The target is a BIG2 domain-containing protein from the bacterial family Listeriaceae. The site is a surface of strands and loops where hydrophobic side chains sit among charged ones.

Target sequence: MPSTINELTVQNLQQMTYYEAQVSAVLNRIEGAKSDLILQKTRVSAPVLDIYFYGATYLTGIGTAGDNIVNCRIFKHGSTAAFATGTMTGEVLKIYLTGNANIVPGELYDVCVLDGRSGTTIIEGMRTTFKVEIPTISINPVTTTQKIVSGVTAKNIQVRISQNGTAKTVIWSDAETGAYTWNISPVAIGDMVKVETKVGTVYSSSAEYKVVV

The binder is a nanobody, starting from this sequence: DVQLVESGGGLVQAGGSLRLSCAASGFTVGTDIMYWGRQAPGKGREWVSGITRYTGKTAYASSVKGRFTISRDNAKNTLYLQMNNLKPEDTALYYCVKYAFSGYDDPPGKPDTHYWGQGTQVTVSS

Modelled complex:
Amino acid sequence: MPSTINELTVQNLQQMTYYEAQVSAVLNRIEGAKSDLILQKTRVSAPVLDIYFYGATYLTGIGTAGDNIVNCRIFKHGSTAAFATGTMTGEVLKIYLTGNANIVPGELYDVCVLDGRSGTTIIEGMRTTFKVEIPTISINPVTTTQKIVSGVTAKNIQVRISQNGTAKTVIWSDAETGAYTWNISPVAIGDMVKVETKVGTVYSSSAEYKVVV
Amino acid sequence: DVQLVESGGGLVQAGGSLRLSCAASGFTVGTDIMYWGRQAPGKGREWVSGITRYTGKTAYASSVKGRFTISRDNAKNTLYLQMNNLKPEDTALYYCVKYAFSGYDDPPGKPDTHYWGQGTQVTVSS
């Protein structure tokens, strides 16, 4: 059966590099006419991205640097139209996202670095996909004898702790484990203790514990 | 204050290995983007390898990929660069860098700044 595949994948190419290619057909060991020469520049490699929690001011990451590499773009996943432009400072990628209506928790987005700047040919790089995350949070039992509010959340984020509807403090979770702890006094049986994740000005997850001992 | 102190440089034969360390203070390693750069005599600064914040994803310059490994130890607040199969062209002053933002997130329009270490010399003889 003759093959219906008429594509070839070329591997191990360098990014941002011009390559030339031509093809010809071969029938019974006779090579036909060559195609027109195609000159094509390879795309900038996909950036490496940090986790992005809903409410954070910036998405950050690492990409390729260059004299004409000063911007990056973010898209809804699979879209051809970017909804925001970020900056490249050397290899450091930064995109401002606070209050951006396109950012929805749990949705997927693509990011690429741009080869070129205003006044030059601009070539979009390869895309990295990420999800907008919401941190989770747990709360351990709170007792009148231990007087400790504790639990686990995402690493290095803020936790607001409230007692009977009144905010008492905002603390940081541990940068390595995500654990948080706060001494609560006074505390009484029947008190409602609430913890909430805080990213920027956004409170997105919560847990509660009613003190019973 | 943010401080970055590199160590572990020295003279090594081609094909050899070195491990560089960057002891950090004034911030927690793992909460910021960090990277290693190098500067050879008479040349501009070259980015070598970087590591992202929380999940620690890594990136490498093509000239060192497969030979160098960036890592960190958050408990020791230290960034590392393992350099294997060293070549004379790897000779340079190696320095670590913290991407500078002034807290959890900076407001829009704030200028980026970087904190630099003093560097540690690596010399690879042929």

Nothing here is measured: the structures and the effects on binding all come from a prediction model. Residues are numbered sequentially along each chain, not by an antibody scheme. Each variant makes replacements in the best design so far and is compared with it.

Q: Binder Ile33 in CDR1 rests on target Gly61, Ile62 and Val92. In CDR3, Pro107 grazes target Tyr58 and Pro108 lies against Tyr96. Is binding stronger or weaker with Ile33 to Leu, Pro107 to Ser and Pro108 to Asp?

A: Weaker, by prediction. Leu33 keeps only Ile62, and neither new CDR3 residue holds a contact. Lost packing and a floppier loop may both contribute.

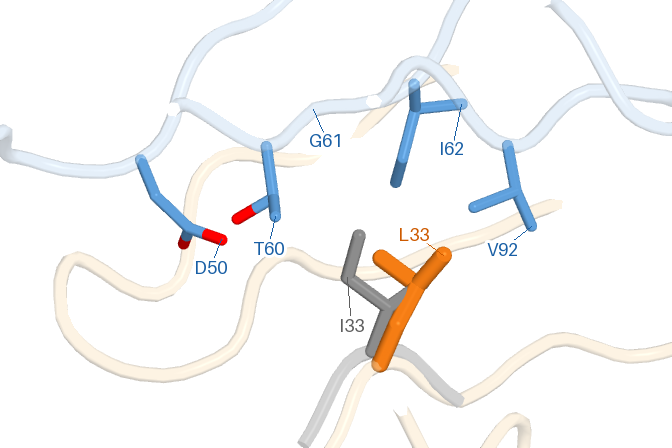
Ile33 to Leu near target Gly61, Ile62 and Val92, with the old side chain gray, the new one orange and target residues blue. Here and below, any dashes link polar atoms that lie close in one sampled model; the discussion ignores those that don't recur across predictions.

Q: Tyr104 in CDR3 sits against target Trp172 and Val199. Does Tyr104 to Phe give a better, worse or equivalent binder?

A: Equivalent, as modelled, so tyrosine stays. Phe104 meets target Ala56, and its backbone hydrogen-bonds to Thr57. The hydroxyl seems dispensable here.

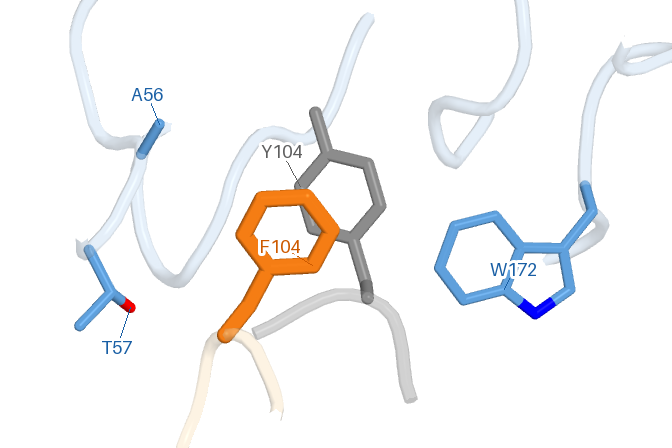
Tyr104 to Phe near target Ala56, Thr57 and Trp172, with the old binder overlaid on the new pose.

Q: Thr55 in CDR2 has no lasting contact with the target. What is Thr55 to Ala likely to do to binding?

A: It is predicted to enhance it, and the replacement is kept. Ala55 touches target Ile51 and offers a backbone hydrogen bond to Asp50, while binder Asp105 gains a bond to the backbone of target Gly200. A smaller side chain may let CDR2 settle closer.

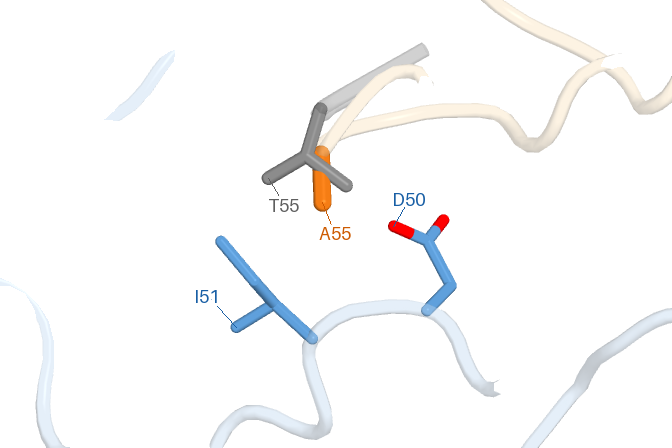
Thr55 to Ala beside target Asp50 and Ile51.

Q: Gly30 in CDR1 has no regular partner, and Asp112 in CDR3 forms a salt bridge with target Lys94. Assume Gly30 to Ser and Asp112 to Pro are introduced. Is binding predicted to drop?

A: Yes, it is predicted to drop. Ser30 brushes target Ala175 and Glu176, while the salt bridge and the Gly200 bond disappear. Losing the charge pair is a plausible cause.

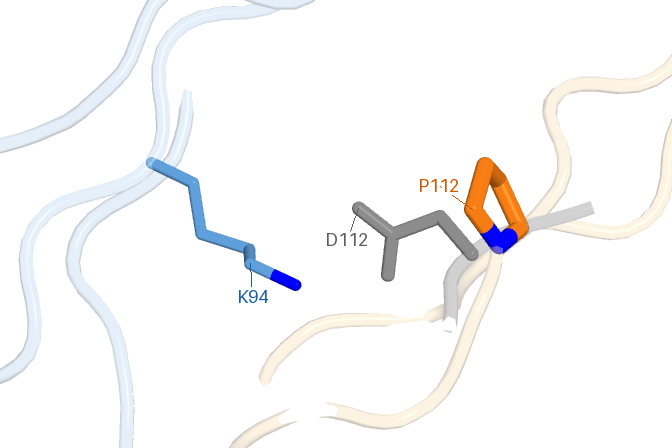
Asp112 to Pro beside target Lys94.

Q: Binder Ile51 in CDR2 only just reaches target Ile62. Does Ile51 to Tyr leave affinity intact?

A: No, predicted affinity falls sharply. Tyr51 holds no target contact, but so small a loss hardly explains the result. This position usually faces the nanobody's core, where a bulky ring could disturb the loop.

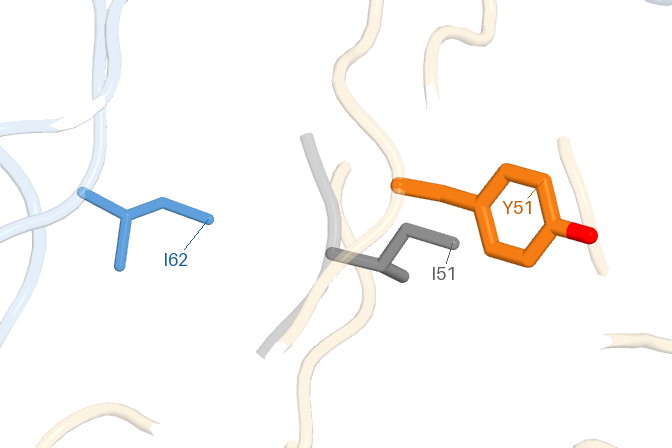
Binder Ile51 to Tyr near target Ile62.

Q: Thr28 in CDR1 skims target Ala175, while the backbones of Arg53 in CDR2 and Tyr104 now hydrogen-bond to target Asp50 and Thr57 respectively. With Thr28 to Ser, Arg53 to Gly and Tyr104 to Trp, is binding tightened or loosened?

A: Tightened, the model suggests, and all three carry forward. The new residues keep much the same partners, and binder Tyr54 and Lys57 gain bonds to the target backbone at Lys155 and Leu49. Glycine may help CDR2 adjust, but no single replacement can take the credit.

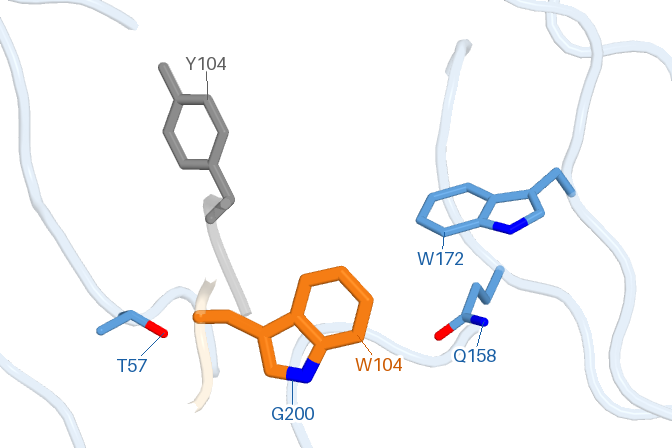
Tyr104 to Trp near target Thr57, Gln158 and Trp172, with the old binder overlaid on the new pose.

Q: Ser102 in CDR3 lightly touches target Tyr58 and Lys94, and the Trp104 backbone bonds to target Thr57. Which word fits binding after Ser102 to Asn and Trp104 to Tyr: stronger or weaker?

A: Neither. It is computed to be about equal, and the variant is set aside. Asn102 finds no stable partner, while Tyr104 nestles against target Phe53, Ala56 and Val199. That hydrophobic patch seems to accept either aromatic residue.

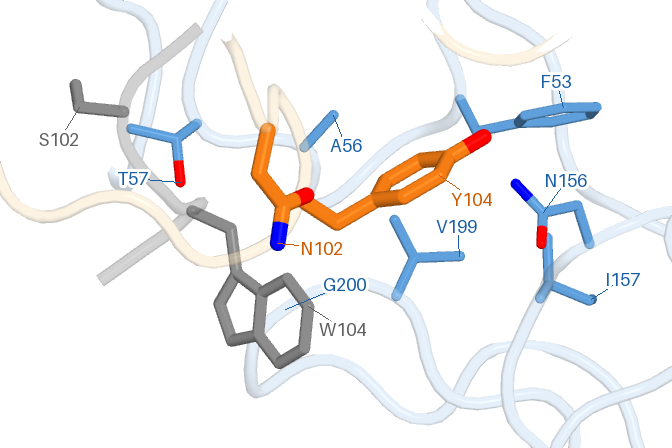
Trp104 to Tyr and Ser102 to Asn, with target Phe53, Ala56, Thr57 and Val199.

Q: Tyr99 in CDR3 leans on target Val92. How does Tyr99 to Lys rate: better binder, worse binder or equivalent?

A: A far worse binder, by prediction. Lys99 still reaches Val92, though binder Lys57 loses its bond to target Leu49. A flexible, charged chain is probably a poor substitute for a ring against valine.

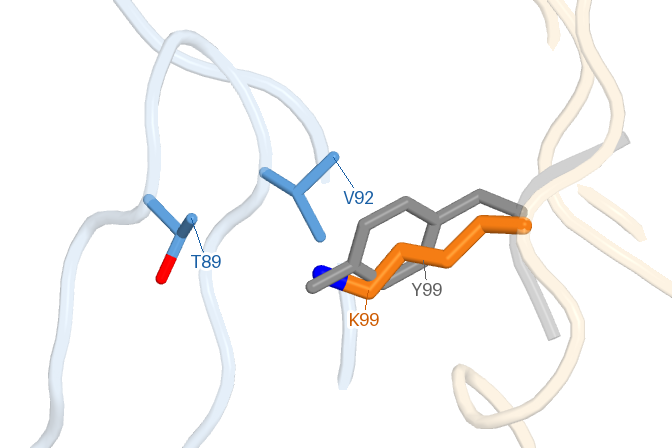
Tyr99 to Lys near target Thr89 and Val92.

Q: In CDR3, Gly103 grazes target Thr57 and Tyr58, and Asp105 grazes Thr57. What are Gly103 to Pro and Asp105 to Tyr likely to do to binding?

A: They are expected to enhance it, and both are kept. Pro103 rests on target Thr60, with backbone pairing to Thr57 and Tyr58. Tyr105 lies among target Gln158, Trp172, Lys198, Val199 and Gly200, bonding to the backbones of Gln158 and Lys198. Binder Trp104 also gains contact with Val199 and Gly200. Proline may stiffen the loop while tyrosine covers surface that aspartate leaves bare.

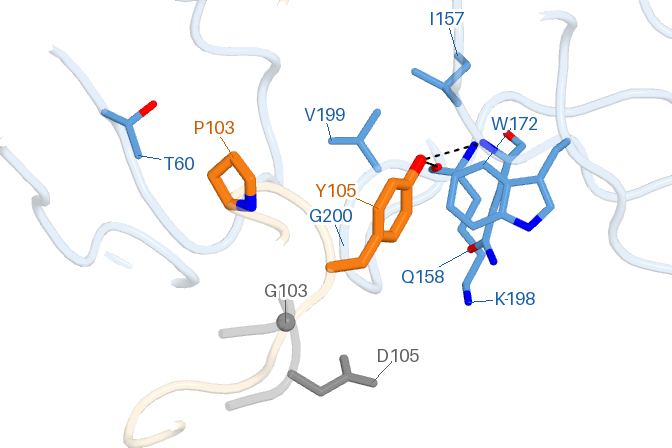
Asp105 to Tyr and Gly103 to Pro near target Thr60, Gln158, Trp172 and Lys198, with the old binder overlaid on the new pose.

Q: Pro103 pairs with target Thr57 and Tyr58, Trp104 spans target Ile51, Phe53, Ala56, Ile157 and Val199, and Pro111 in CDR3 has no consistent contact. Assume Pro103 to Gly, Trp104 to Tyr and Pro111 to Lys. Is binding predicted to drop?

A: Yes, a drop is predicted. Gly103 keeps a bond to Thr57, the packing of Tyr104 shrinks to Ala56, and Lys111 stays unengaged. Binder Tyr105 loses its hydrogen bonds too, suggesting that these neighbours position one another.

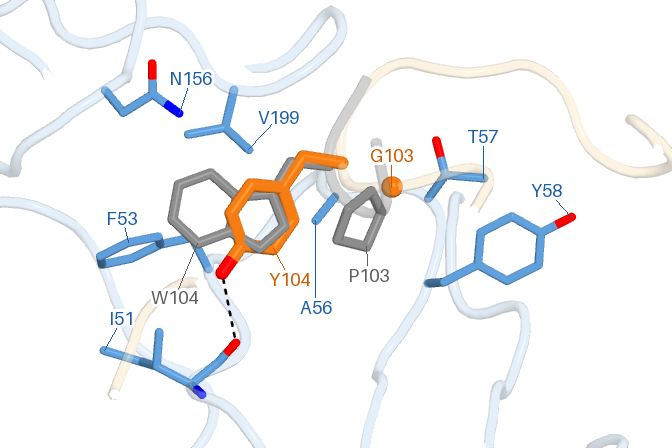
Trp104 to Tyr and Pro103 to Gly, with target Phe53, Ala56, Thr57 and Tyr58.

Q: Neither Gly30 nor His114 in CDR3 reliably touches the target. Do Gly30 to Ser and His114 to Phe leave affinity intact?

A: Yes, modelled affinity is about the same, and neither is adopted. Ser30 hydrogen-bonds with target Lys155 and Ala175, and Phe114 covers target Thr89 and Val92. Extra contacts do not guarantee a gain.

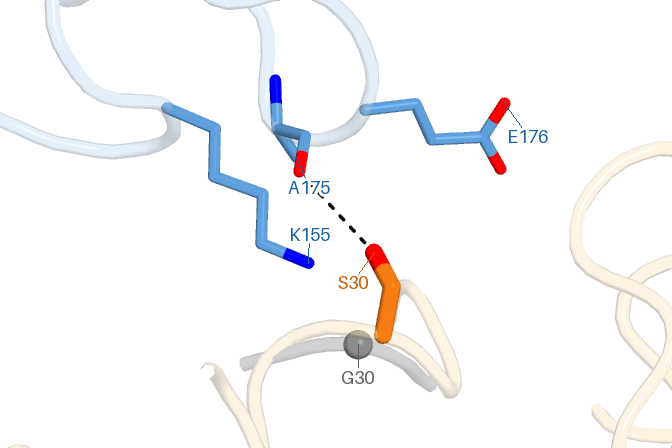
Gly30 to Ser near target Lys155, Ala175 and Glu176.

Q: Lys57 in CDR2 lies along target Val48, while Lys110 in CDR3 has no settled partner. With Lys57 to Asp and Lys110 to Ala, is binding tightened or loosened?

A: Loosened, going by the prediction. Asp57 still meets Val48 and Ala110 stays free, so contacts offer little explanation. Added negative charge may be unwelcome near target Asp50.

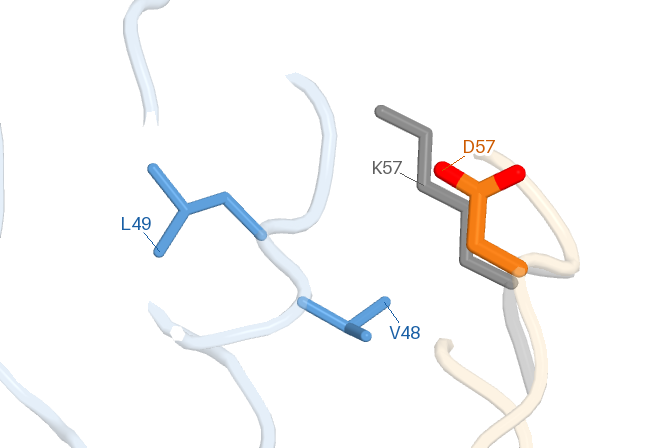
Lys57 to Asp beside target Val48 and Leu49.

Q: Tyr54 in CDR2 touches target Asp50, Ile51, Phe53 and Lys155, Tyr105 fills the patch around target Trp172, and Pro108 meets target Tyr96. Is binding stronger or weaker with Tyr54 to Leu, Tyr105 to Arg and Pro108 to Tyr?

A: Weaker, as computed. Leu54 keeps only Asp50 and Phe53, Arg105 touches Trp172 and bonds to target Asn156, and Tyr108 loses Tyr96. Backbone pairing with target Thr57 and Tyr58 also goes, so CDR3 probably sits less snugly.

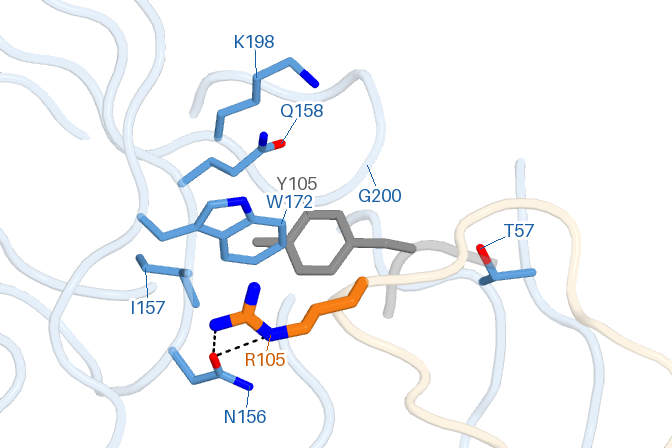
Tyr105 to Arg among target Asn156, Gln158, Trp172 and Lys198.

Q: In CDR2, Gly50 skims target Ile62, Ala59 rests on it, and Lys57 lies on target Val48. Do Gly50 to Phe, Lys57 to Leu and Ala59 to Leu make a better, worse or equivalent binder?

A: A much worse binder, the model predicts. Both leucines keep the old partners, and Phe50 reaches target Ile62 and Glu91, but framework Trp47 loses Ile62. The added bulk may crowd this patch.

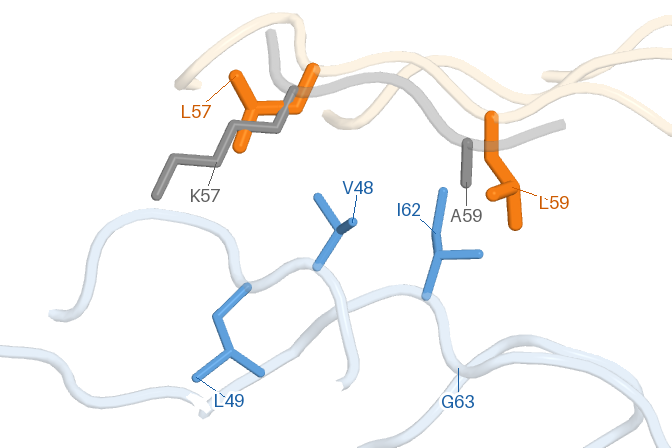
Lys57 to Leu and Ala59 to Leu near target Val48 and Ile62.

Q: Gly50 brushes target Ile62, the backbone of Asp106 in CDR3 bonds to target Thr57, and Pro108 touches target Tyr96. What are Gly50 to Ala, Asp106 to Val and Pro108 to Ser likely to do to binding?

A: They are predicted to diminish it greatly. Ala50 meets Ile62 as binder Trp47 again loses it, Val106 scarcely reaches Thr57, and Ser108 lets go of Tyr96. Even a methyl at position 50 may intrude, though the CDR3 losses could matter as much.

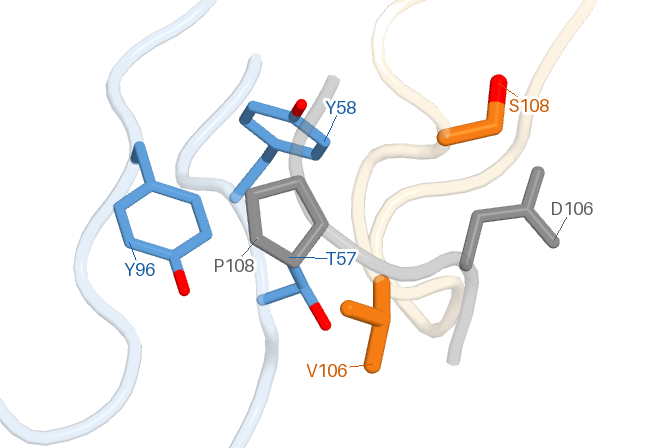
Asp106 to Val and Pro108 to Ser, with target Thr57, Tyr58 and Tyr96.

Q: Gly30 makes no dependable contact. Assume Gly30 to Ser is introduced alone. Is binding predicted to drop?

A: No, it is predicted to stay level, so glycine remains. Ser30 bonds to target Glu176, perhaps merely replacing a bond to water. This points toward Asp112 to Pro as the costly half of that earlier pair, although the surrounding design has since changed.

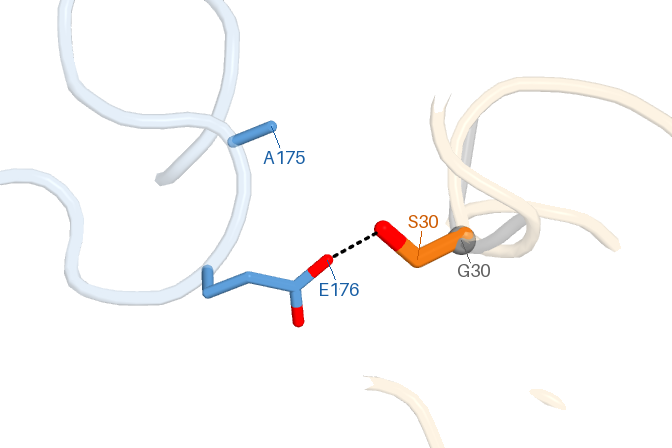
Gly30 to Ser beside target Ala175 and Glu176.

Q: Lys110 has no persistent target partner. Does Lys110 to Ala by itself leave affinity intact?

A: Yes, computed affinity holds about steady, and lysine stays. Ala110 only grazes target Lys94. By inference, Lys57 to Asp accounts for the loss when the two are combined.

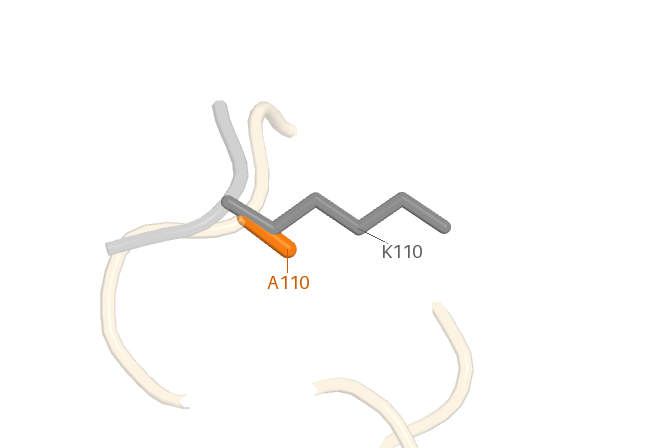
Lys110 to Ala, with no target residue close enough to draw.

The best design overall carries Thr28 to Ser, Arg53 to Gly, Thr55 to Ala, Gly103 to Pro, Tyr104 to Trp and Asp105 to Tyr. It is predicted to bind far better than the start, with a confidently modelled interface.

Final sequence: DVQLVESGGGLVQAGGSLRLSCAASGFSVGTDIMYWGRQAPGKGREWVSGITGYAGKTAYASSVKGRFTISRDNAKNTLYLQMNNLKPEDTALYYCVKYAFSPWYDPPGKPDTHYWGQGTQVTVSS

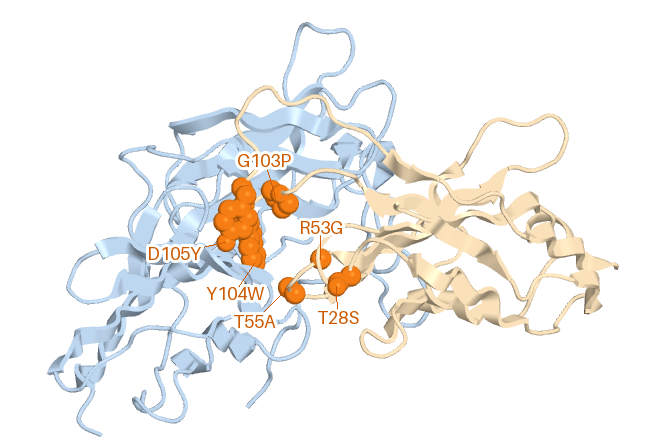
The whole final complex, with the target pale blue, the binder pale orange and side chains that differ from the start as orange spheres.

The predictions favor a CDR3 that pairs its backbone with target Thr57 and Tyr58 and presents aromatic rings on the neighbouring surface. Binder Pro103, Trp104 and Tyr105 do this as a group, reaching target Phe53, Trp172 and Val199, although tyrosine can serve at 104 in some settings. They also favor keeping Tyr99 on target Val92 and, on evidence from combined replacements, Pro108 on target Tyr96 and an acidic residue at 112 opposite target Lys94.

In CDR2, the favored arrangement has small residues at 53 and 55 flanking Tyr54, with the backbone bonding to target Asp50, and room for binder Ile33 and Trp47 against target Ile62. The changes to avoid, by prediction, are a bulky ring at binder position 51, lysine at 99, probably negative charge at 57, and combinations that enlarge Gly50 or undo the backbone pairing of CDR3.